# Reshaping a minibinder against an FHA domain

The surface this binder covers is built mostly from beta strands and the loops beside them. Exposed valine, leucine, alanine and proline side chains form a nonpolar patch, bordered by acidic residues and arginines. It belongs to the target, an FHA domain-containing protein from Streptosporangiales, and facing it is a helical minibinder of 72 residues.

Target sequence: MPAGGAEEPPREPVSLIRKHPKRRPGGPRVLGVNCKNEHFNDPRAHYCAVCGISMLQLTLSPFHGPRPPLGVLLLDDGQAVPLEDDHLIGRRPERAPEVAEGRAHPLRMTDAEESISRRHVLVRLEEWRVTVVDLGSANGTAVRAPGAADFVRLPPDTPAELAPGATVRVGLSRTFRFESNRKV

Starting binder: LPPGFFREFLASYPRMMRLFVEFLVRKFGISEEQAEELIAKVSDEELMRLMREFLRDMFRREEREARGERPQ

In silico complex, binder last:
Amino acid sequence: MPAGGAEEPPREPVSLIRKHPKRRPGGPRVLGVNCKNEHFNDPRAHYCAVCGISMLQLTLSPFHGPRPPLGVLLLDDGQAVPLEDDHLIGRRPERAPEVAEGRAHPLRMTDAEESISRRHVLVRLEEWRVTVVDLGSANGTAVRAPGAADFVRLPPDTPAELAPGATVRVGLSRTFRFESNRKV
Amino acid sequence: LPPGFFREFLASYPRMMRLFVEFLVRKFGISEEQAEELIAKVSDEELMRLMREFLRDMFRREEREARGERPQ
Repeated sequence: MPAGGAEEPPREPVSLIRKHPKRRPGGPRVLGVNCKNEHFNDPRAHYCAVCGISMLQLTLSPFHGPRPPLGVLLLDDGQAVPLEDDHLIGRRPERAPEVAEGRAHPLRMTDAEESISRRHVLVRLEEWRVTVVDLGSANGTAVRAPGAADFVRLPPDTPAELAPGATVRVGLSRTFRFESNRKV
Repeated sequence: LPPGFFREFLASYPRMMRLFVEFLVRKFGISEEQAEELIAKVSDEELMRLMREFLRDMFRREEREARGERPQ
């Protein structure tokens, strides 16, 4: 493909907010609340992730609605993956039961050392929380909290919640970062 | 990944936009105003390519800072 000036025809972009084409609009249904401007939020949020208005006066009216994308995974090779649903990360994720059964999207990650297991780590969306679960990988999964200096190794099969700005190391060298506007 | 994703992302996350502008300033030796103009003018495909480079640079810089005591 020619670099620079490449003409991929304009397409309607798929945004973090776009509705899922084959499912209910906006993804899985979860308990949430609307801000005054009718933006759907985590019932525990103090401020609307979309417009920033205070949410305290509205926490008494929760209802089930379509969950918006919870953020994005930014990979160390420059990829970005919107978080609309669960993702299975590995060297061969397509064959994982979670992917084959339609419960997670595959996200292939490899490295020259082949340090990444076929089915390595699951990024799981639970209501409004984003968690990672190391799936018993050979070389492990580690998390660096926002602002921290060091990675902390995850015990296998043990869910760990990610805060926006956290970095996850997959195997020995590859990383991704979770980012979200839902903190403000 | 849709071509317009990064325009929406940068608009929605000002800290990432600021870091990206700083990256463009370093990469091209231009002013911040010129970097913002470049973002507005480049195609969505070129923006995706620049964002890929930026993310690689950001991760490398953050790794060096976090491992200031790297063995070797």

At the start, the binder's Leu1, Phe5, Phe6 and Phe9 cover target Val72, Leu74, Ala80 and Pro82. Its fourth helix lies across the target's Leu74 to Gly78 and Thr175 to Arg177 segments.

Each trial mutates the best binder so far, called the template, and is compared with it. All structures and binding changes here are computed, and none has been checked by measurement.

## Trial 1: Phe9 to Trp, Arg52 to Leu, Glu62 to Asp

After these mutations, does the binder hold the target more or less avidly?

Prediction: Far less avidly, it seems. In the template, Phe9 rests on target Val72 and Leu74, Arg52 meets target Gly78, and Glu62 forms a salt bridge with target Arg177. The variant cannot be placed reliably. Tryptophan may crowd the patch, or the shorter aspartate may lack reach, but the effects cannot be separated.

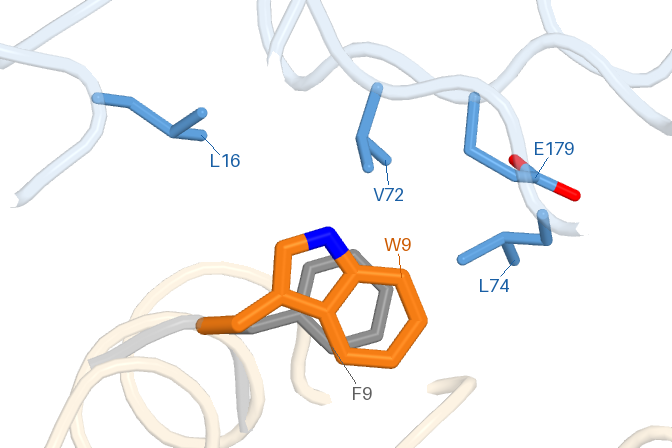
Phe9 to Trp, overlaid on the template's pose, with the old side chain gray, the new one orange, and target Leu16, Val72, Leu74 and Glu179 blue. Throughout, dashed lines are the polar contacts of just the one model drawn; the text follows the consensus of the predictions, so the two can differ.

## Trial 2: Met58 to Asp

Is the Asp58 variant a weaker or stronger partner for the target?

Prediction: Weaker, it appears. Met58, on the fourth helix, only grazes target Arg177. Aspartate makes a salt bridge there, but the binder shifts position. Such a short acid may reach its partner only at a cost to the wider fit.

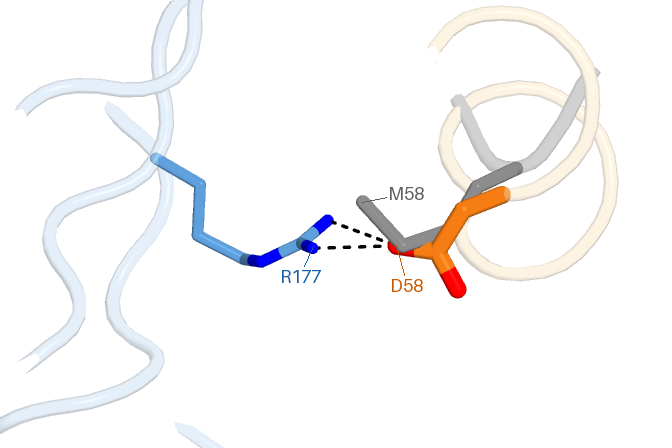
Met58 to Asp beside target Arg177.

## Trial 3: Phe5 to Trp, Ser12 to Asn, Arg56 to Gln

Does binding rise after these three mutations?

Prediction: Yes, it rises. In the first helix, Trp5 keeps phenylalanine's contacts with target Val72 and Pro82, and its larger ring also reaches Ala80. Asn12 makes a backbone hydrogen bond with target Asn181, which serine only brushes. Gln56 holds target Asp77 much as arginine does.

Broader packing and the added bond are both plausible contributors. All three mutations enter the template.

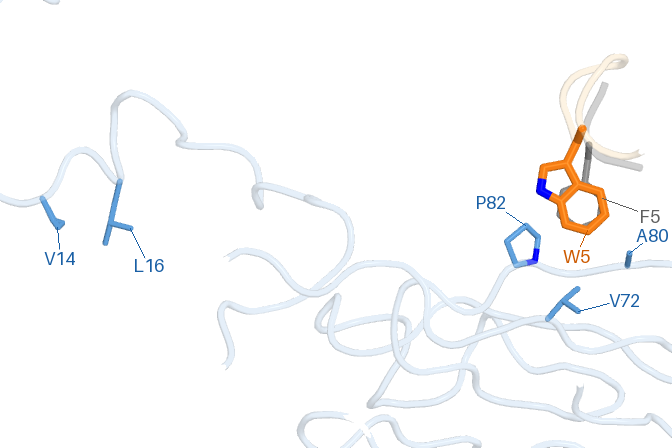
Phe5 to Trp with target Val14, Leu16, Val72, Ala80 and Pro82.

## Trial 4: Asn12 to Thr, Glu62 to Tyr

Is binding diminished in the variant carrying Thr12 and Tyr62?

Prediction: Yes, greatly diminished. The template's Asn12 bonds to target Asn181 and its Glu62 pairs with target Arg177, whereas the variant has no dependable binding arrangement. Tyrosine lacks the charge for a salt bridge, and branched threonine is often awkward in a helix, so either could be responsible.

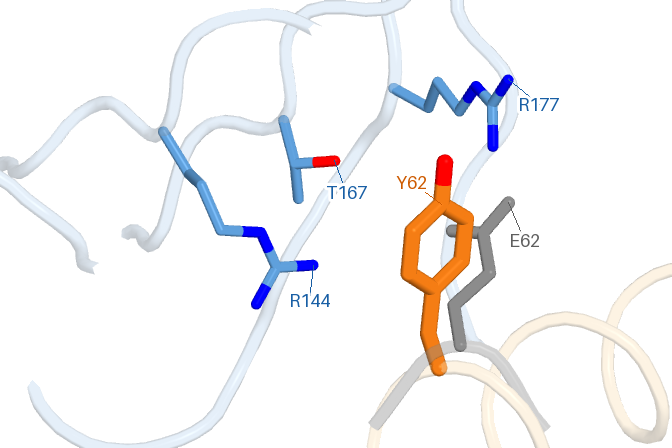
Glu62 to Tyr, overlaid on the template's pose, near target Arg144, Thr167 and Arg177.

## Trial 5: Phe6 to Tyr, Leu55 to Phe, Phe59 to Tyr

With these aromatic substitutions, does the binder bind more or less avidly?

Prediction: Much less avidly, it seems. Tyr6 retains little of the contact with target Ala80, and Phe55 trades target Gly78 for Ala80. Tyr59 hydrogen-bonds to target Thr175 but leaves Phe176. The binder moves, reaching target Val50 and Pro69 while its Trp5 and Phe9 lose nonpolar contacts. The added bulk may not fit the original arrangement.

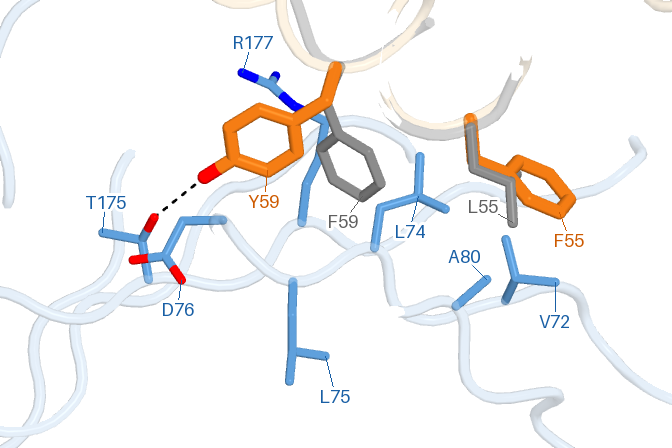
Phe59 to Tyr and Leu55 to Phe, with the old binder overlaid on the new pose, near target Leu74, Ala80, Thr175 and Arg177.

## Trial 6: Met48 to Glu, Gln56 to Arg

Is the variant with Glu48 and Arg56 a weaker or stronger partner?

Prediction: Stronger, it appears. Position 48, in the fourth helix, has no lasting target contact before or after. The restored Arg56, like glutamine, lies against target Asp77 and bonds to its backbone. These contacts do not explain the gain, although a positive charge may suit that acidic loop. Both mutations are carried forward.

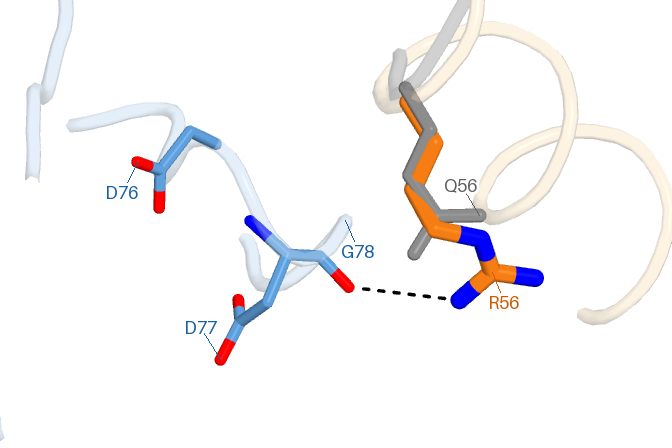
Gln56 to Arg beside target Asp76, Asp77 and Gly78.

## Trial 7: Phe6 to Leu, Arg52 to Glu

Does binding rise with Leu6 and Glu52 in place?

Prediction: No, it falls sharply. In the template, Phe6 covers target Ala80 and Arg52 skims target Asp77, Gly78 and Gln79. No trustworthy complex emerges for the variant. Leucine offers less surface than a ring, and glutamate could be repelled by target Asp77, but neither cause is isolated.

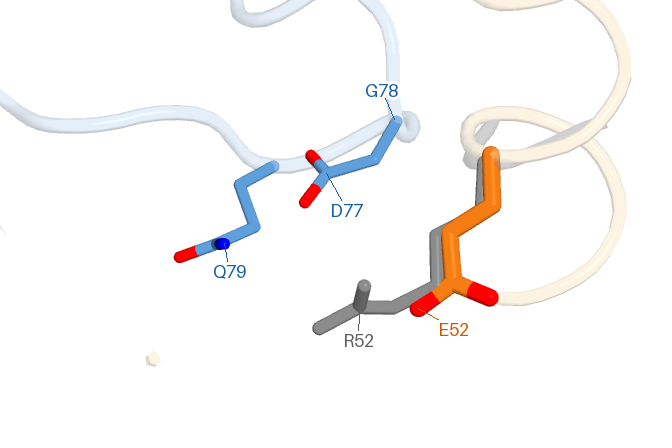
Arg52 to Glu, overlaid on the template's pose, near target Asp77, Gly78 and Gln79.

## Trial 8: Leu55 to Ile

Is binding to the target diminished in the Ile55 variant?

Prediction: No, it is enhanced. Both side chains sit against target Leu74 and Gly78, so the contacts alone give no reason. Isoleucine has the same size and nonpolar character as leucine but branches closer to the backbone, which may fit this spot more snugly. Ile55 joins the template.

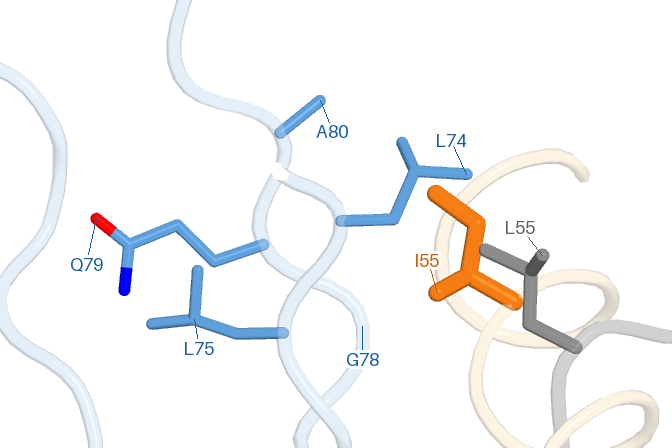
Leu55 to Ile with target Leu74, Leu75, Gly78, Gln79 and Ala80.

## Trial 9: Leu1 to Pro, Tyr13 to Trp, Arg56 to Pro

After these mutations, is the target bound more or less avidly?

Prediction: Far less avidly, it seems. Pro1 gives up leucine's contact with target Pro82. In the loop after the first helix, Trp13 leaves target Glu179 and picks up Gly71 and Val72. Pro56 touches target Gly78 but loses the hydrogen bond and packing at Asp77. Proline also disrupts helices, making position 56 a reasonable suspect.

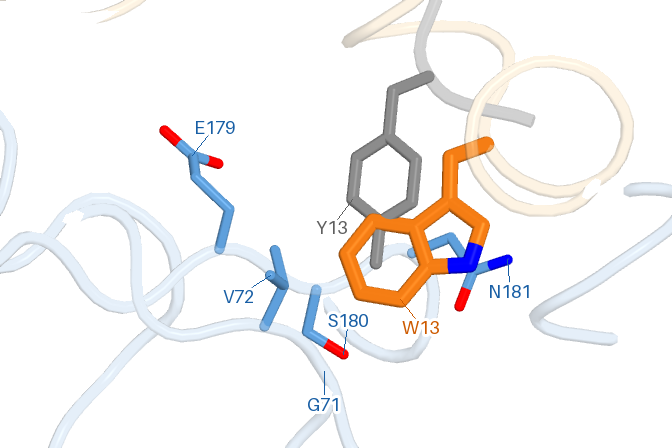
Tyr13 to Trp among target Gly71, Val72, Glu179, Ser180 and Asn181.

## Trial 10: Tyr13 to Met, Phe59 to Tyr

Do Met13 and Tyr59 make the binder a weaker or stronger partner?

Prediction: Much weaker, it appears. Met13 keeps target Ser180 and adds Gly71, but loses Glu179 and Asn181. Tyr59 bonds to the backbone of target Leu74 and Arg177 while giving up much of phenylalanine's packing. Despite some new contacts elsewhere, binder Trp5, Phe6 and Arg56 each lose packing too. Accommodating a hydroxyl at position 59 may disturb the surrounding interface.

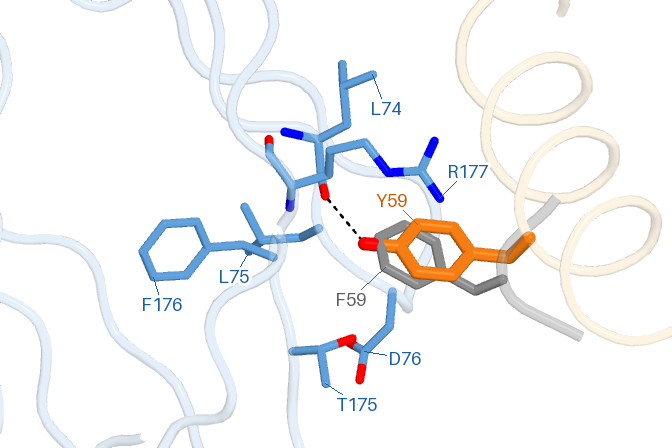
Phe59 to Tyr with target Leu74, Leu75, Asp76, Thr175, Phe176 and Arg177.

## Trial 11: Leu1 to Asn, Met16 to Leu, Ile55 to Thr

Does binding rise after this set of mutations?

Prediction: No, it falls steeply. Asn1 lets go of target Pro82, and Thr55 keeps target Gly78 but loses Leu74. Leu16, in the second helix, meets target Leu74 more fully than methionine does, yet binder Trp5 and Phe6 slip off target Val72 and Ala80, respectively. The polar replacements probably cover this nonpolar surface poorly.

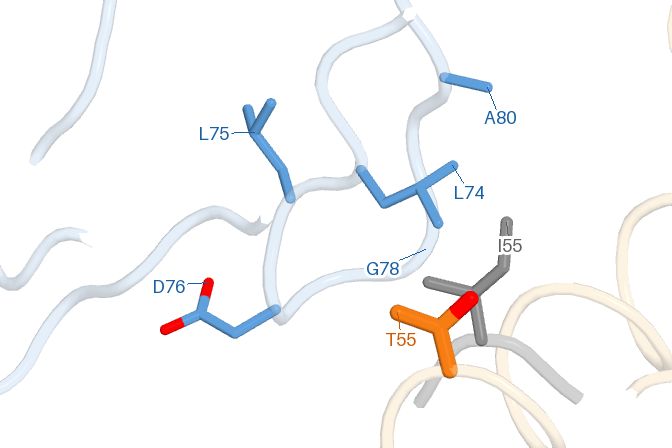
Ile55 to Thr near target Leu74, Leu75, Asp76, Gly78 and Ala80.

## Trial 12: Trp5 to Ile, Arg52 to Thr

Is binding diminished in the variant with Ile5 and Thr52?

Prediction: Yes, severely. Trp5 spans target Val72, Ala80 and Pro82, while the smaller isoleucine makes no stable contact. Binder Leu1 and Phe6 lose their hold as well. Thr52 still meets target Gly78, as arginine does, so position 5 is the likelier cause, though it is not tested alone.

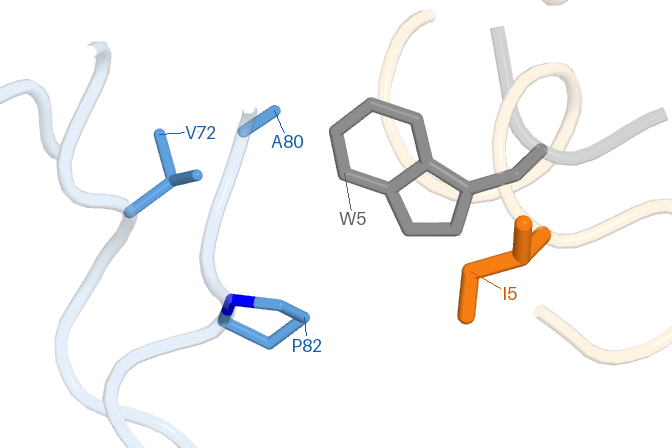
Trp5 to Ile with target Val72, Ala80 and Pro82.

## Trial 13: Tyr13 to Asn, Asp44 to Ser, Pro71 to Arg

Following these mutations, does the binder bind more or less avidly?

Prediction: Less avidly, it seems. Asn13 replaces tyrosine's packing with hydrogen bonds to target Glu179 and the backbone of Ser180. Binder Phe9 and Met51 gain contacts, but Phe6 leaves target Ala80 and Asn12 loses its bond to target Asn181. Binder positions 44 and 71 have no persistent contact in either form, which suggests the missing ring matters most.

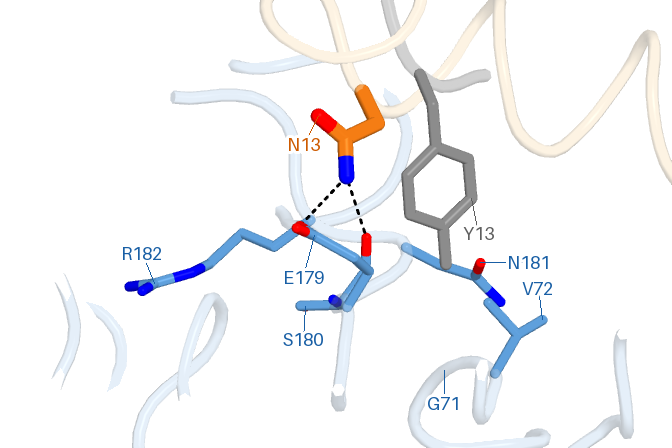
Tyr13 to Asn near target Gly71, Val72, Glu179, Ser180, Asn181 and Arg182.

## Trial 14: Met58 to Glu

Is the Glu58 variant a weaker or stronger partner for the target?

Prediction: Apparently neither. Glutamate exchanges methionine's faint contacts with target Leu74 and Arg177 for a salt bridge to Arg177. Its extra length may make that pairing easier than it is for aspartate, but the cost of shedding water could cancel the benefit. The template keeps Met58.

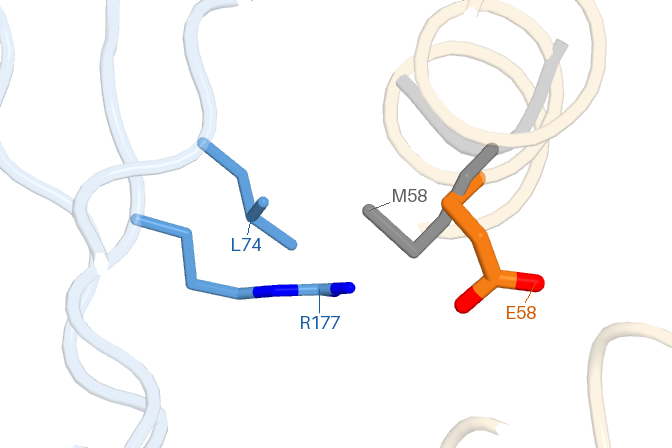
Met58 to Glu beside target Leu74 and Arg177.

## Trial 15: Phe59 to Glu

Does binding rise when Phe59 becomes glutamate?

Prediction: No, it drops a long way. Phe59 bridges two target segments, touching Leu74, Leu75 and Asp76 on one side and Thr175, Phe176 and Arg177 on the other. With glutamate, the binder finds no convincing position. The likely reason is that broad ring packing gives way to a partly buried charge near target Asp76.

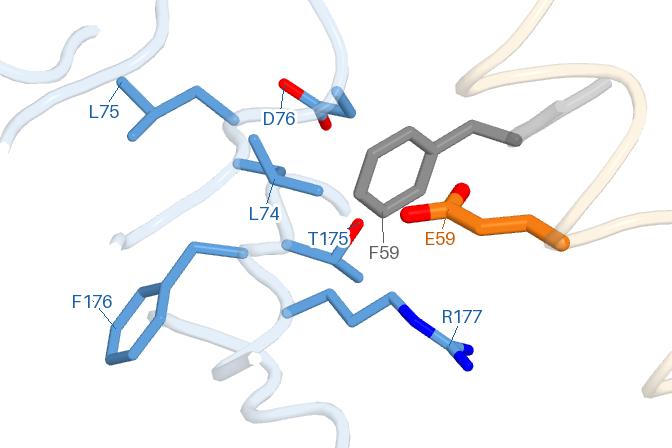
Phe59 to Glu with target Leu74, Leu75, Asp76, Thr175, Phe176 and Arg177.

## Trial 16: Phe6 to Met, Ile55 to Phe

Is binding diminished with Met6 and Phe55?

Prediction: Yes, greatly. Met6 loses target Ala80, while Phe55 reaches it and keeps target Leu74 and Gly78. Binder Phe59 also comes away from target Thr175. As in trial 5, a ring at position 55 may crowd its neighbors, although both trials also alter Phe6.

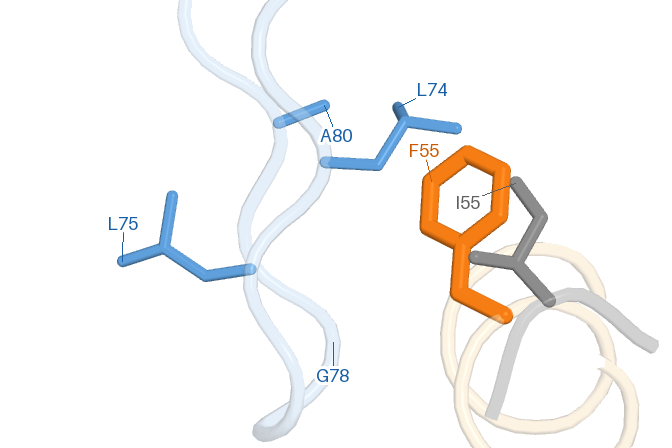
Ile55 to Phe near target Leu74, Leu75, Gly78 and Ala80.

## Trial 17: Asn12 to Tyr

After Asn12 becomes tyrosine, does the binder bind more or less avidly?

Prediction: Far less avidly, it seems. Tyr12 preserves the backbone hydrogen bond with target Asn181 and adds contact with target Val50. However, the binder shifts, bringing its Met58 onto target Leu74 and taking its Phe6 off target Ala80. Making room for the large ring probably compromises the main interface.

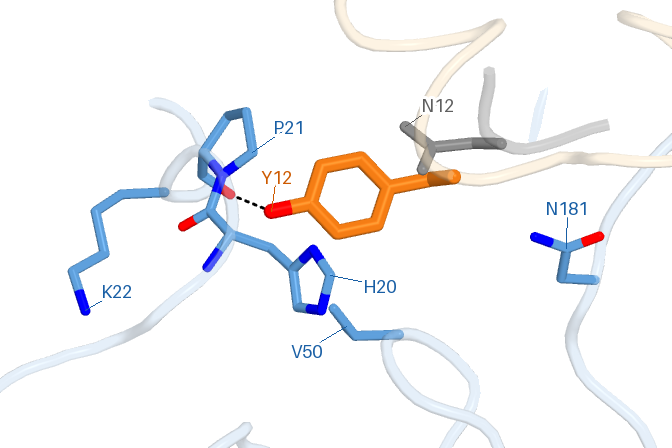
Asn12 to Tyr with target His20, Pro21, Lys22, Val50 and Asn181.

## What this target wants from a binder

The best design is the template from trial 8, predicted to bind far better than the start and with a confidently modelled interface. It carries Phe5 to Trp, Ser12 to Asn, Met48 to Glu and Leu55 to Ile.

Final binder: LPPGWFREFLANYPRMMRLFVEFLVRKFGISEEQAEELIAKVSDEELERLMREFIRDMFRREEREARGERPQ

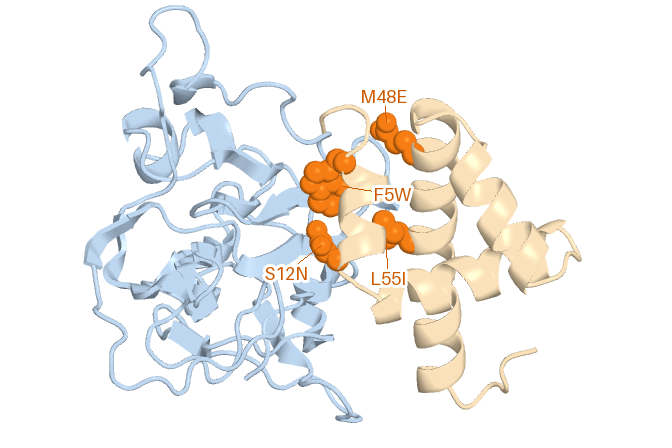
The final complex, with the target pale blue, the binder pale orange, and side chains that differ from the start as orange spheres.

The predictions favor broad nonpolar coverage of target Val72, Ala80 and Pro82, supplied by binder Leu1 and the rings of Trp5, Phe6 and Phe9. On the fourth helix, they favor isoleucine at position 55 against target Leu74 and Gly78, and phenylalanine at 59 between the two target segments. Both of those choices have support from single mutations.

Around this core, the favored binder places Arg52 by target Gly78, Arg56 on target Asp77, and Glu62 in salt bridges with target Arg144 and Arg177. A compact Asn12 and an aromatic Tyr13 meet the target's Glu179 to Asn181 stretch. These preferences are less certain because most come from combined mutations.

The predictions argue against a charge at binder position 59, a large ring at 12 and aspartate at 58. More tentatively, they disfavor tyrosine at 59, bulky or polar residues at 55, proline at 56 and replacing Phe6. Above all, they favor preserving the nonpolar fit, since several variants gain a salt bridge or hydrogen bond and are still expected to bind no better.